Researcher: The binder covers a patch of helices and loops on the DNA binding domain-containing protein of the methylated-DNA-[protein]-cysteine S-methyltransferase type from Nocardioides.

Target: MPTDTVPNLARQAEQILVAIARESVDPITYGELAERLTPEGQRAVPARQIGKVIVEMRDRRGTWSWTPFLTAWVVNADTGEPGEGYFVNGVGDAAAVRAKTHERLVGGIYEA

Starting nanobody: EVQLVESGGGLVQAGGSLRLSCVASGINVDTEFMAWYRQPPGNERDWVATILDDSISYADSVKGRFTVSRDNAKNTLYLQMNSLEPEDTATYYCWDYWLGIWGQGTLVTVSS

Predicted structure:
Amino acid sequence: MPTDTVPNLARQAEQILVAIARESVDPITYGELAERLTPEGQRAVPARQIGKVIVEMRDRRGTWSWTPFLTAWVVNADTGEPGEGYFVNGVGDAAAVRAKTHERLVGGIYEA
Amino acid sequence: EVQLVESGGGLVQAGGSLRLSCVASGINVDTEFMAWYRQPPGNERDWVATILDDSISYADSVKGRFTVSRDNAKNTLYLQMNSLEPEDTATYYCWDYWLGIWGQGTLVTVSS
């Protein structure tokens, strides 16, 4: 079966990551994101495709203008930080981005 | 309603300086993810700089020459541009990431 396209995976990743960001400032790993993007009983999304998904989210306008900030929630298991090339230009401190984004989401902008 | 209004653009000789202002209404600049973008004639908008709390980042092409600051009492975001080059010629926009709102832009022309 053909794998899903990078733009479609990026839309799915956006929804997964916003749900995580609402619940916690704690990130997930690239492997965990791959697992969540993989439909039950199907081939795992390859690691190379996860990198493209993150870049797609960073560089494309998603559902929200702040969609690129959700890439702060995806980190290397070894470092606990996002990859250097996948983060939104403008803020280099992923923990600060997660804290501010979580604060905005909890503050009810999307529960009106 | 929320508005962003840029000003301070004009004609300046290479090597000169300008300070751009972005006056906000309906939001507080001290609590927003804000950025400066520019659109050179006939080209796409390019990222210039972003500010979030104490974190400020710059595009490589402007680093060391441009400085972002805030005046919270005037609810204004500034872009100080020094050592201007003809390649800096563009319409400059401020942007609020969270709301996805652009200002109308201010034209900067740098003559050689």

What touches what?

Modeller: Every structure and binding outcome here is computed, not measured. Numbering is sequential along each chain, with no antibody scheme. The binder's CDR1 meets target F69, K100 and R104, CDR2 meets target G90, V97 and K100, and CDR3 lies around target S65.

Researcher: E32I/D96R in the binder: good or bad idea for binding?

Modeller: Bad; predicted binding drops sharply, with no reliable pose. CDR1's E32 forms a salt bridge with target R104, which isoleucine cannot do. CDR3's D96 has no steady contact, but reversing its charge may also contribute.

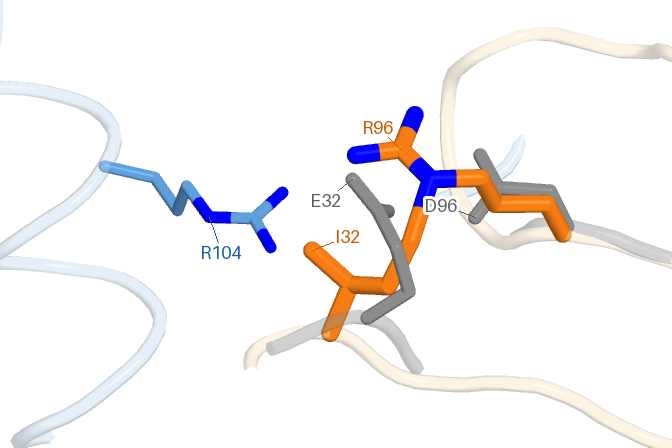
E32I/D96R overlaid on the earlier pose near target R104, with old side chains gray, new ones orange and target residues blue. Each close-up shows one of several predicted models, with close polar atoms joined by dashes; only those that persist from model to model count as bonds in the text.

Researcher: Will Y97R/L99N, in CDR3, bind worse?

Modeller: No, it is predicted to bind better. Arginine keeps the tyrosine's packing on target F69, and position 99 still only grazes target S65. Binder positions 97 and 100 lose their backbone hydrogen bonds to S65, so the contacts don't explain the gain. This becomes the working design.

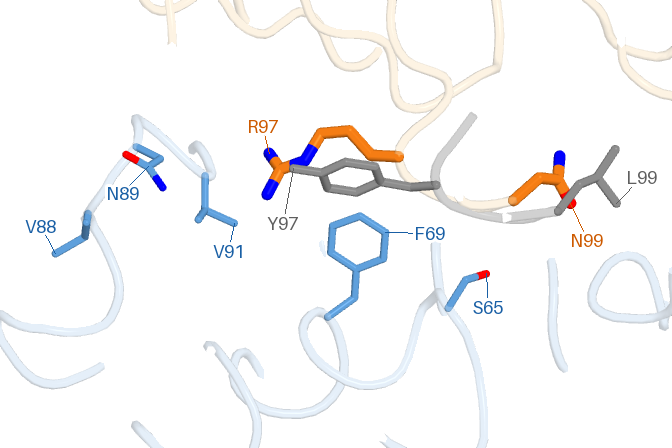
Y97R/L99N with target S65, F69 and N89.

Researcher: Could R97S/N99S weaken the interaction?

Modeller: Yes, it likely weakens it greatly, and the pose becomes uncertain. Binder N99 makes little contact, but serine may be too short to replace R97 against target F69.

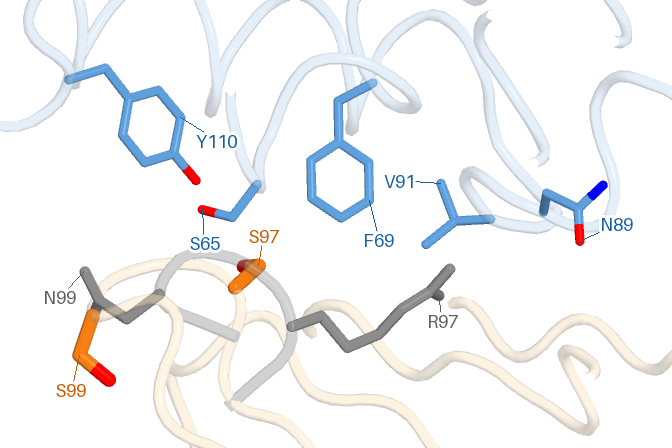
R97S/N99S with target S65 and F69.

Researcher: Quick check on N99Y/G100T: gain, loss or wash?

Modeller: A large predicted loss, with no dependable placement. Both original CDR3 residues just brush target S65. Added bulk or the loss of glycine's flexibility might distort the loop.

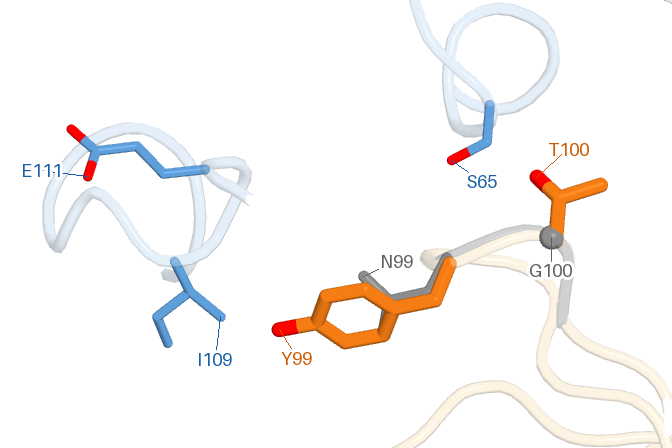
N99Y/G100T overlaid on the earlier pose near target S65 and I109.

Researcher: True or false: F33Y/D53S would outperform the working design.

Modeller: False, it is predicted to underperform. Tyrosine keeps F33's packing on target F69, K100 and R104 and adds hydrogen bonds to target T101. In CDR2, however, serine gives up D53's salt bridge to K100 and makes no steady contact, which may outweigh the new bonds.

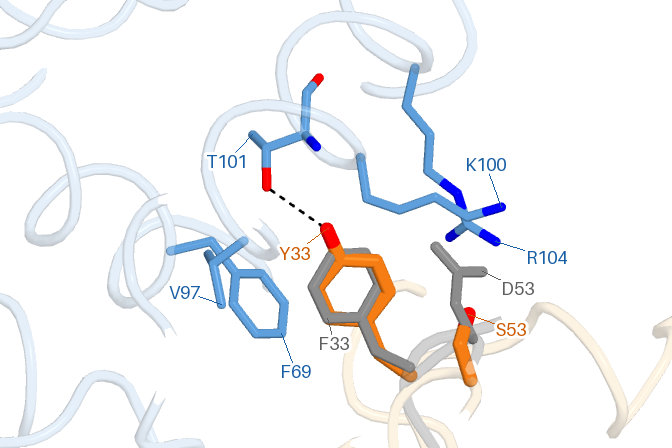
F33Y/D53S with target F69, K100, T101 and R104.

Researcher: Predict the effect of D53R/W98Y on complex formation.

Modeller: It is predicted to be strongly disfavoured, with no trustworthy pose. Arginine puts a positive charge where the binder pairs with target K100. Tyrosine shrinks CDR3's W98, which packs on target W66, F69, T101, R104 and Y110. Either could be responsible.

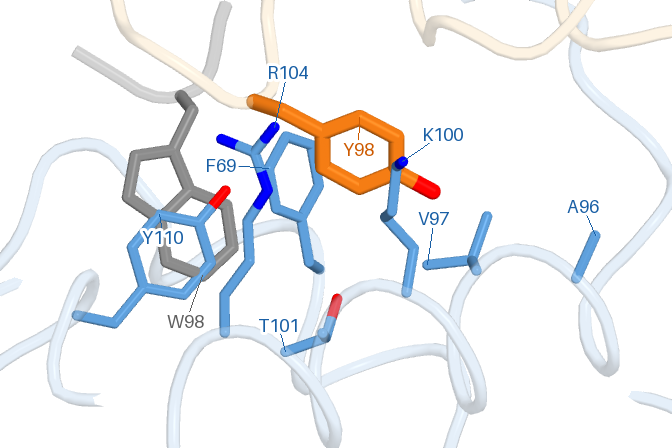
W98Y with target F69, T101, R104 and Y110.

Researcher: Is F33L/L52V a good idea?

Modeller: No, predicted binding falls steeply and the binder finds no clear position. Binder F33 and CDR2's L52 both rest on target K100, with L52 also on target V97. Shrinking both may leave this hydrophobic contact underfilled.

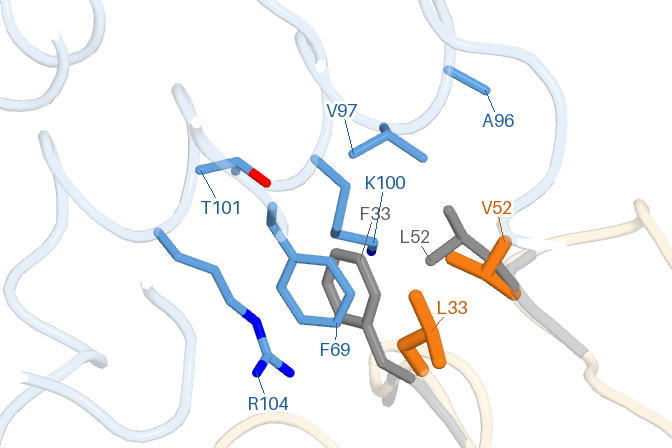
F33L/L52V overlaid on the earlier pose near target F69, V97 and K100.

Researcher: Is F33L/L52D going to bind worse?

Modeller: Yes, far worse in the prediction, again without a settled pose. Aspartate might seem to suit target K100, but it replaces leucine's nonpolar contact with target V97, and burying a charge is costly. F33L could also account for the loss.

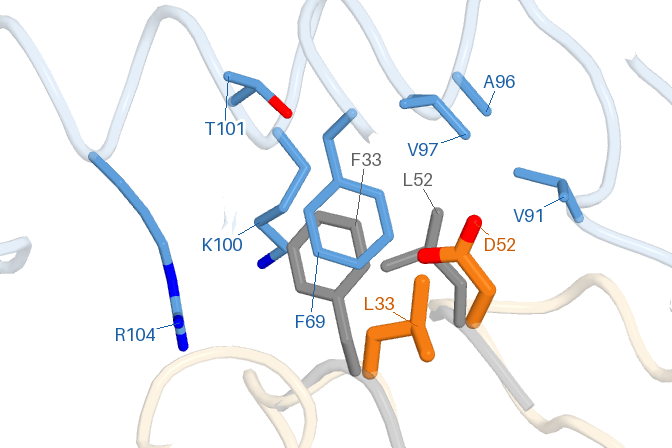
F33L/L52D overlaid on the earlier pose near target F69, V97 and K100.

Researcher: Might E32R/G100E weaken binding?

Modeller: Yes, it is expected to weaken it severely, leaving the pose unresolved. Arginine would turn the attraction to target R104 into repulsion, while glutamate adds bulk and charge beside target S65.

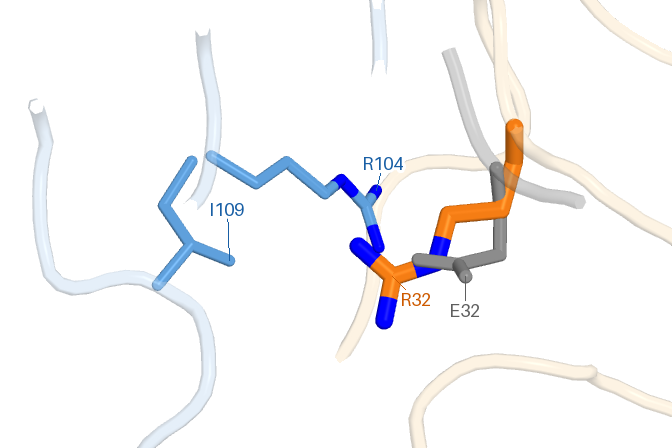
E32R overlaid on the earlier pose near target R104 and I109.

Researcher: F33D/S57A: gain, loss or wash?

Modeller: A heavy predicted loss, with no convincing arrangement. CDR2's S57 only skims target G90 and G92, so the likelier cause is replacing the ring against target F69 with a small charged group.

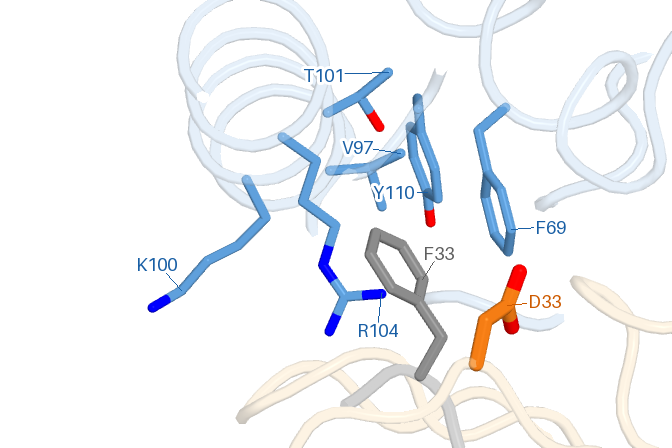
F33D with target F69, K100 and R104.

Researcher: True or false: E32F/L52F beats the working design.

Modeller: False, it is predicted to fall behind, though its pose is doubtful. Phenylalanine at 52 stays hydrophobic for target V97, whereas at 32 it cannot form the salt bridge to target R104. That makes E32F the stronger suspect.

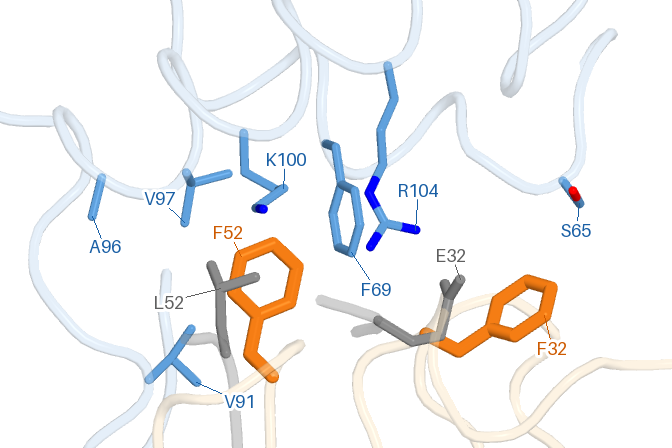
E32F/L52F with target V97, K100 and R104.

Researcher: What does F33M/L52I do to complex formation?

Modeller: It is predicted to leave it about unchanged. Methionine keeps target F69 and K100 but loses R104, while isoleucine adds target A96 to V97 and K100. Binder T50 gains a hydrogen bond to target G90's backbone, and binder D53 nears the like charge of target E103. These shifts may cancel, and the working design stays.

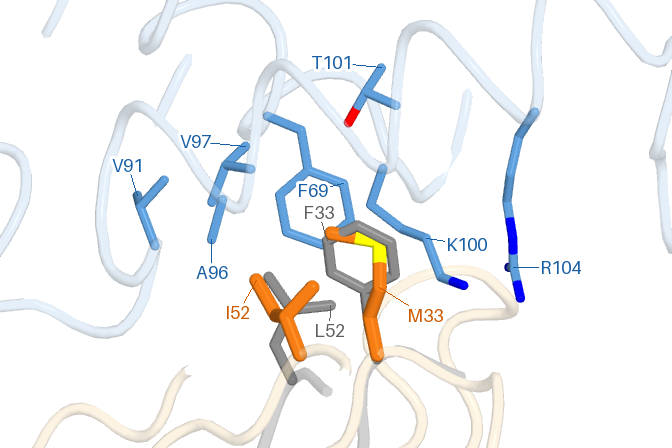
F33M/L52I with target F69, A96, V97 and K100.

Researcher: F33Y/N99L: good idea or bad?

Modeller: Bad; predicted affinity drops a long way and the pose is unreliable. The substitutions add a hydroxyl to the ring on target F69 and restore leucine near target S65. Each has appeared in a well-defined complex, so the contacts offer no clear explanation.

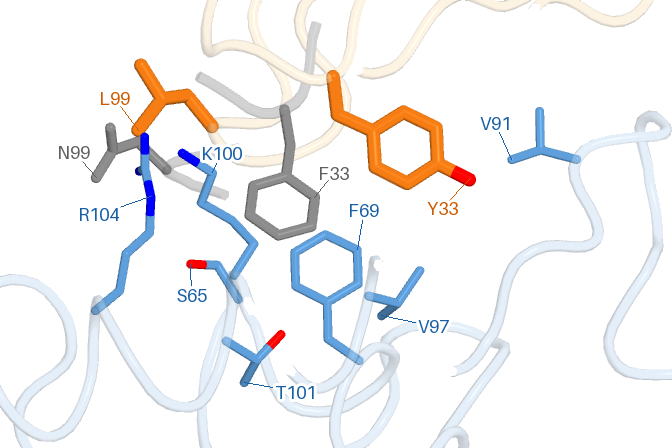
F33Y/N99L with target S65, F69 and T101.

Researcher: Does S57V/N99G bind worse?

Modeller: Yes, much worse as modelled, with no secure placement. Both original residues make only glancing contact. Valine removes a hydroxyl near target G90 and glycine may loosen CDR3, but the cause is unclear.

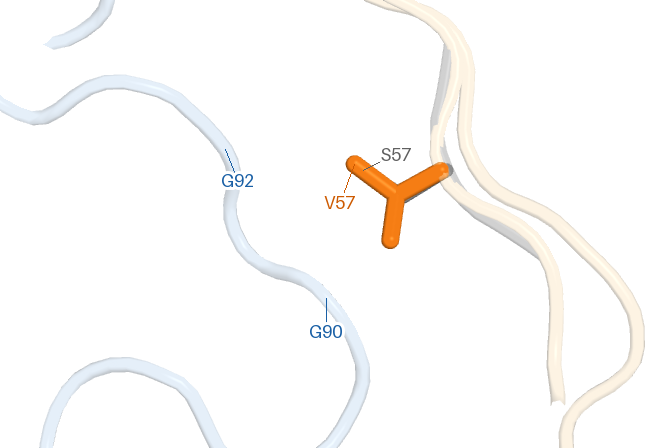
S57V overlaid on the earlier pose near target G90 and G92.

Researcher: Could L52F/R97Y weaken the interaction?

Modeller: Unlikely; predicted binding stays similar. Phenylalanine adds target V91 and A96 to leucine's contacts. Tyrosine packs on target F69 as arginine does, the backbone bonds from binder positions 97 and 100 to target S65 return, and binder W95 gains packing on target R60 and S65. More contacts bring no evident benefit, so the working design stays.

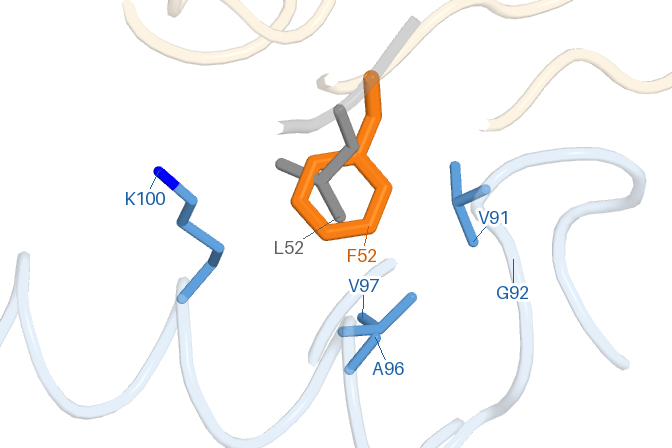
L52F with target V91, A96, V97 and K100.

Researcher: Gain, loss or wash for E32D/F33L?

Modeller: A large computed loss, with no credible pose. Aspartate keeps the charge but may not reach target R104, and leucine gives up the ring against target F69. Their effects can't be separated.

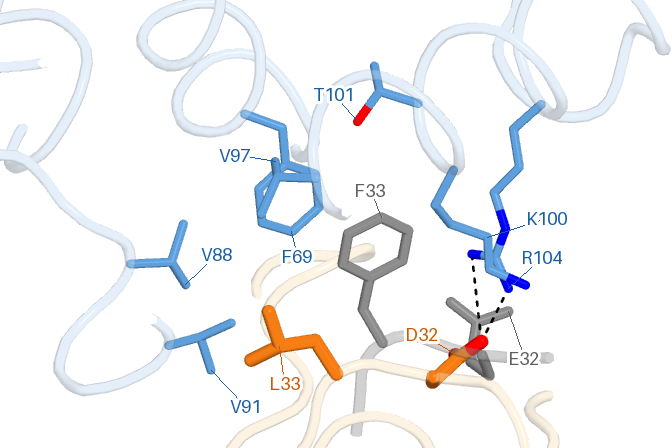
E32D/F33L with target F69, K100 and R104.

Researcher: True or false: V29A/S57T would outperform the working design.

Modeller: True, by a wide predicted margin. Threonine packs on target G90, which serine only brushes, and binder W47 gains a hydrogen bond to target N89's backbone. CDR1's position 29 has no steady contact before or after, but its neighbours change: N28 packs on target I109, and D30 forms a salt bridge with target R104 as T31 loses its backbone bond there. Alanine may let the loop resettle, though neither substitution can be credited alone. Both enter the working design.

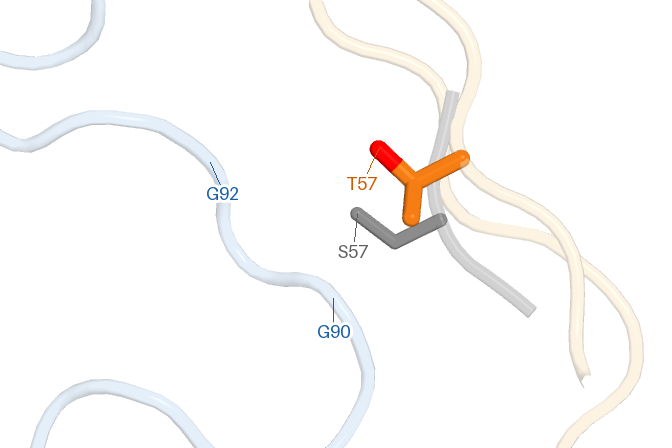
S57T with target G90 and G92.

Researcher: Predict how F33L/D53G affects complex formation.

Modeller: It is predicted to be heavily disfavoured, and the pose is uncertain. Glycine removes D53's packing and salt bridge with target K100, while leucine shrinks the side chain on that same lysine and target F69.

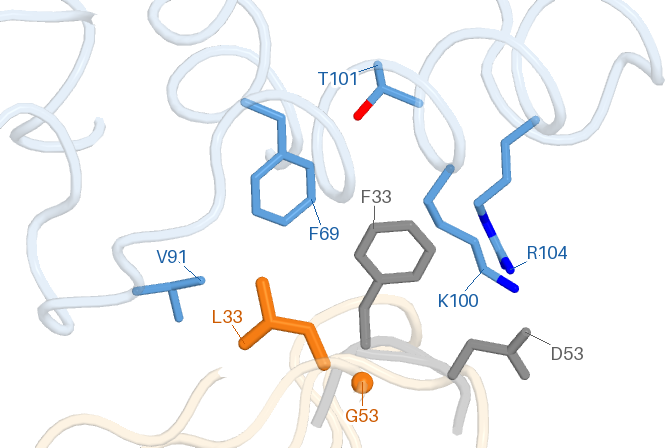
F33L/D53G with target F69, K100 and R104.

Researcher: Which design is best overall?

Modeller: The one from the V29A/S57T step, which also carries Y97R/L99N. It is predicted to bind far better than the start, with a moderately confident interface.

Its sequence: EVQLVESGGGLVQAGGSLRLSCVASGINADTEFMAWYRQPPGNERDWVATILDDSITYADSVKGRFTVSRDNAKNTLYLQMNSLEPEDTATYYCWDRWNGIWGQGTLVTVSS

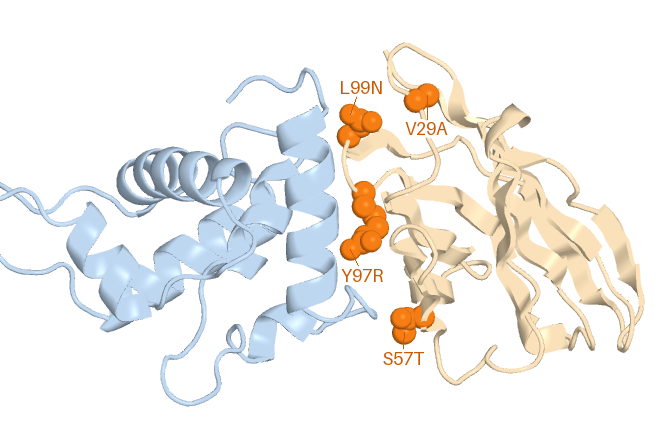
The final complex, with the target pale blue, the binder pale orange and side chains that differ from the start as orange spheres.

Researcher: What does this target want from a binder?

Modeller: The predictions favour acidic side chains facing its positive charges: binder D30 and E32 at target R104, and binder D53 at target K100. They favour large side chains around target F69, supplied by binder F33, R97 and W98, and a hydrophobic residue at least leucine's size at binder position 52, against target A96 and V97. Binder Y37, W47, T50 and T57 hold the target's N89 and G90 loop, and the best design has alanine at 29 and asparagine at 99.

They argue against removing or reversing those acidic charges, putting leucine or aspartate at binder position 33, shrinking W98, or replacing binder G100 with something larger. Since substitutions always come in pairs, each single-position preference is an inference.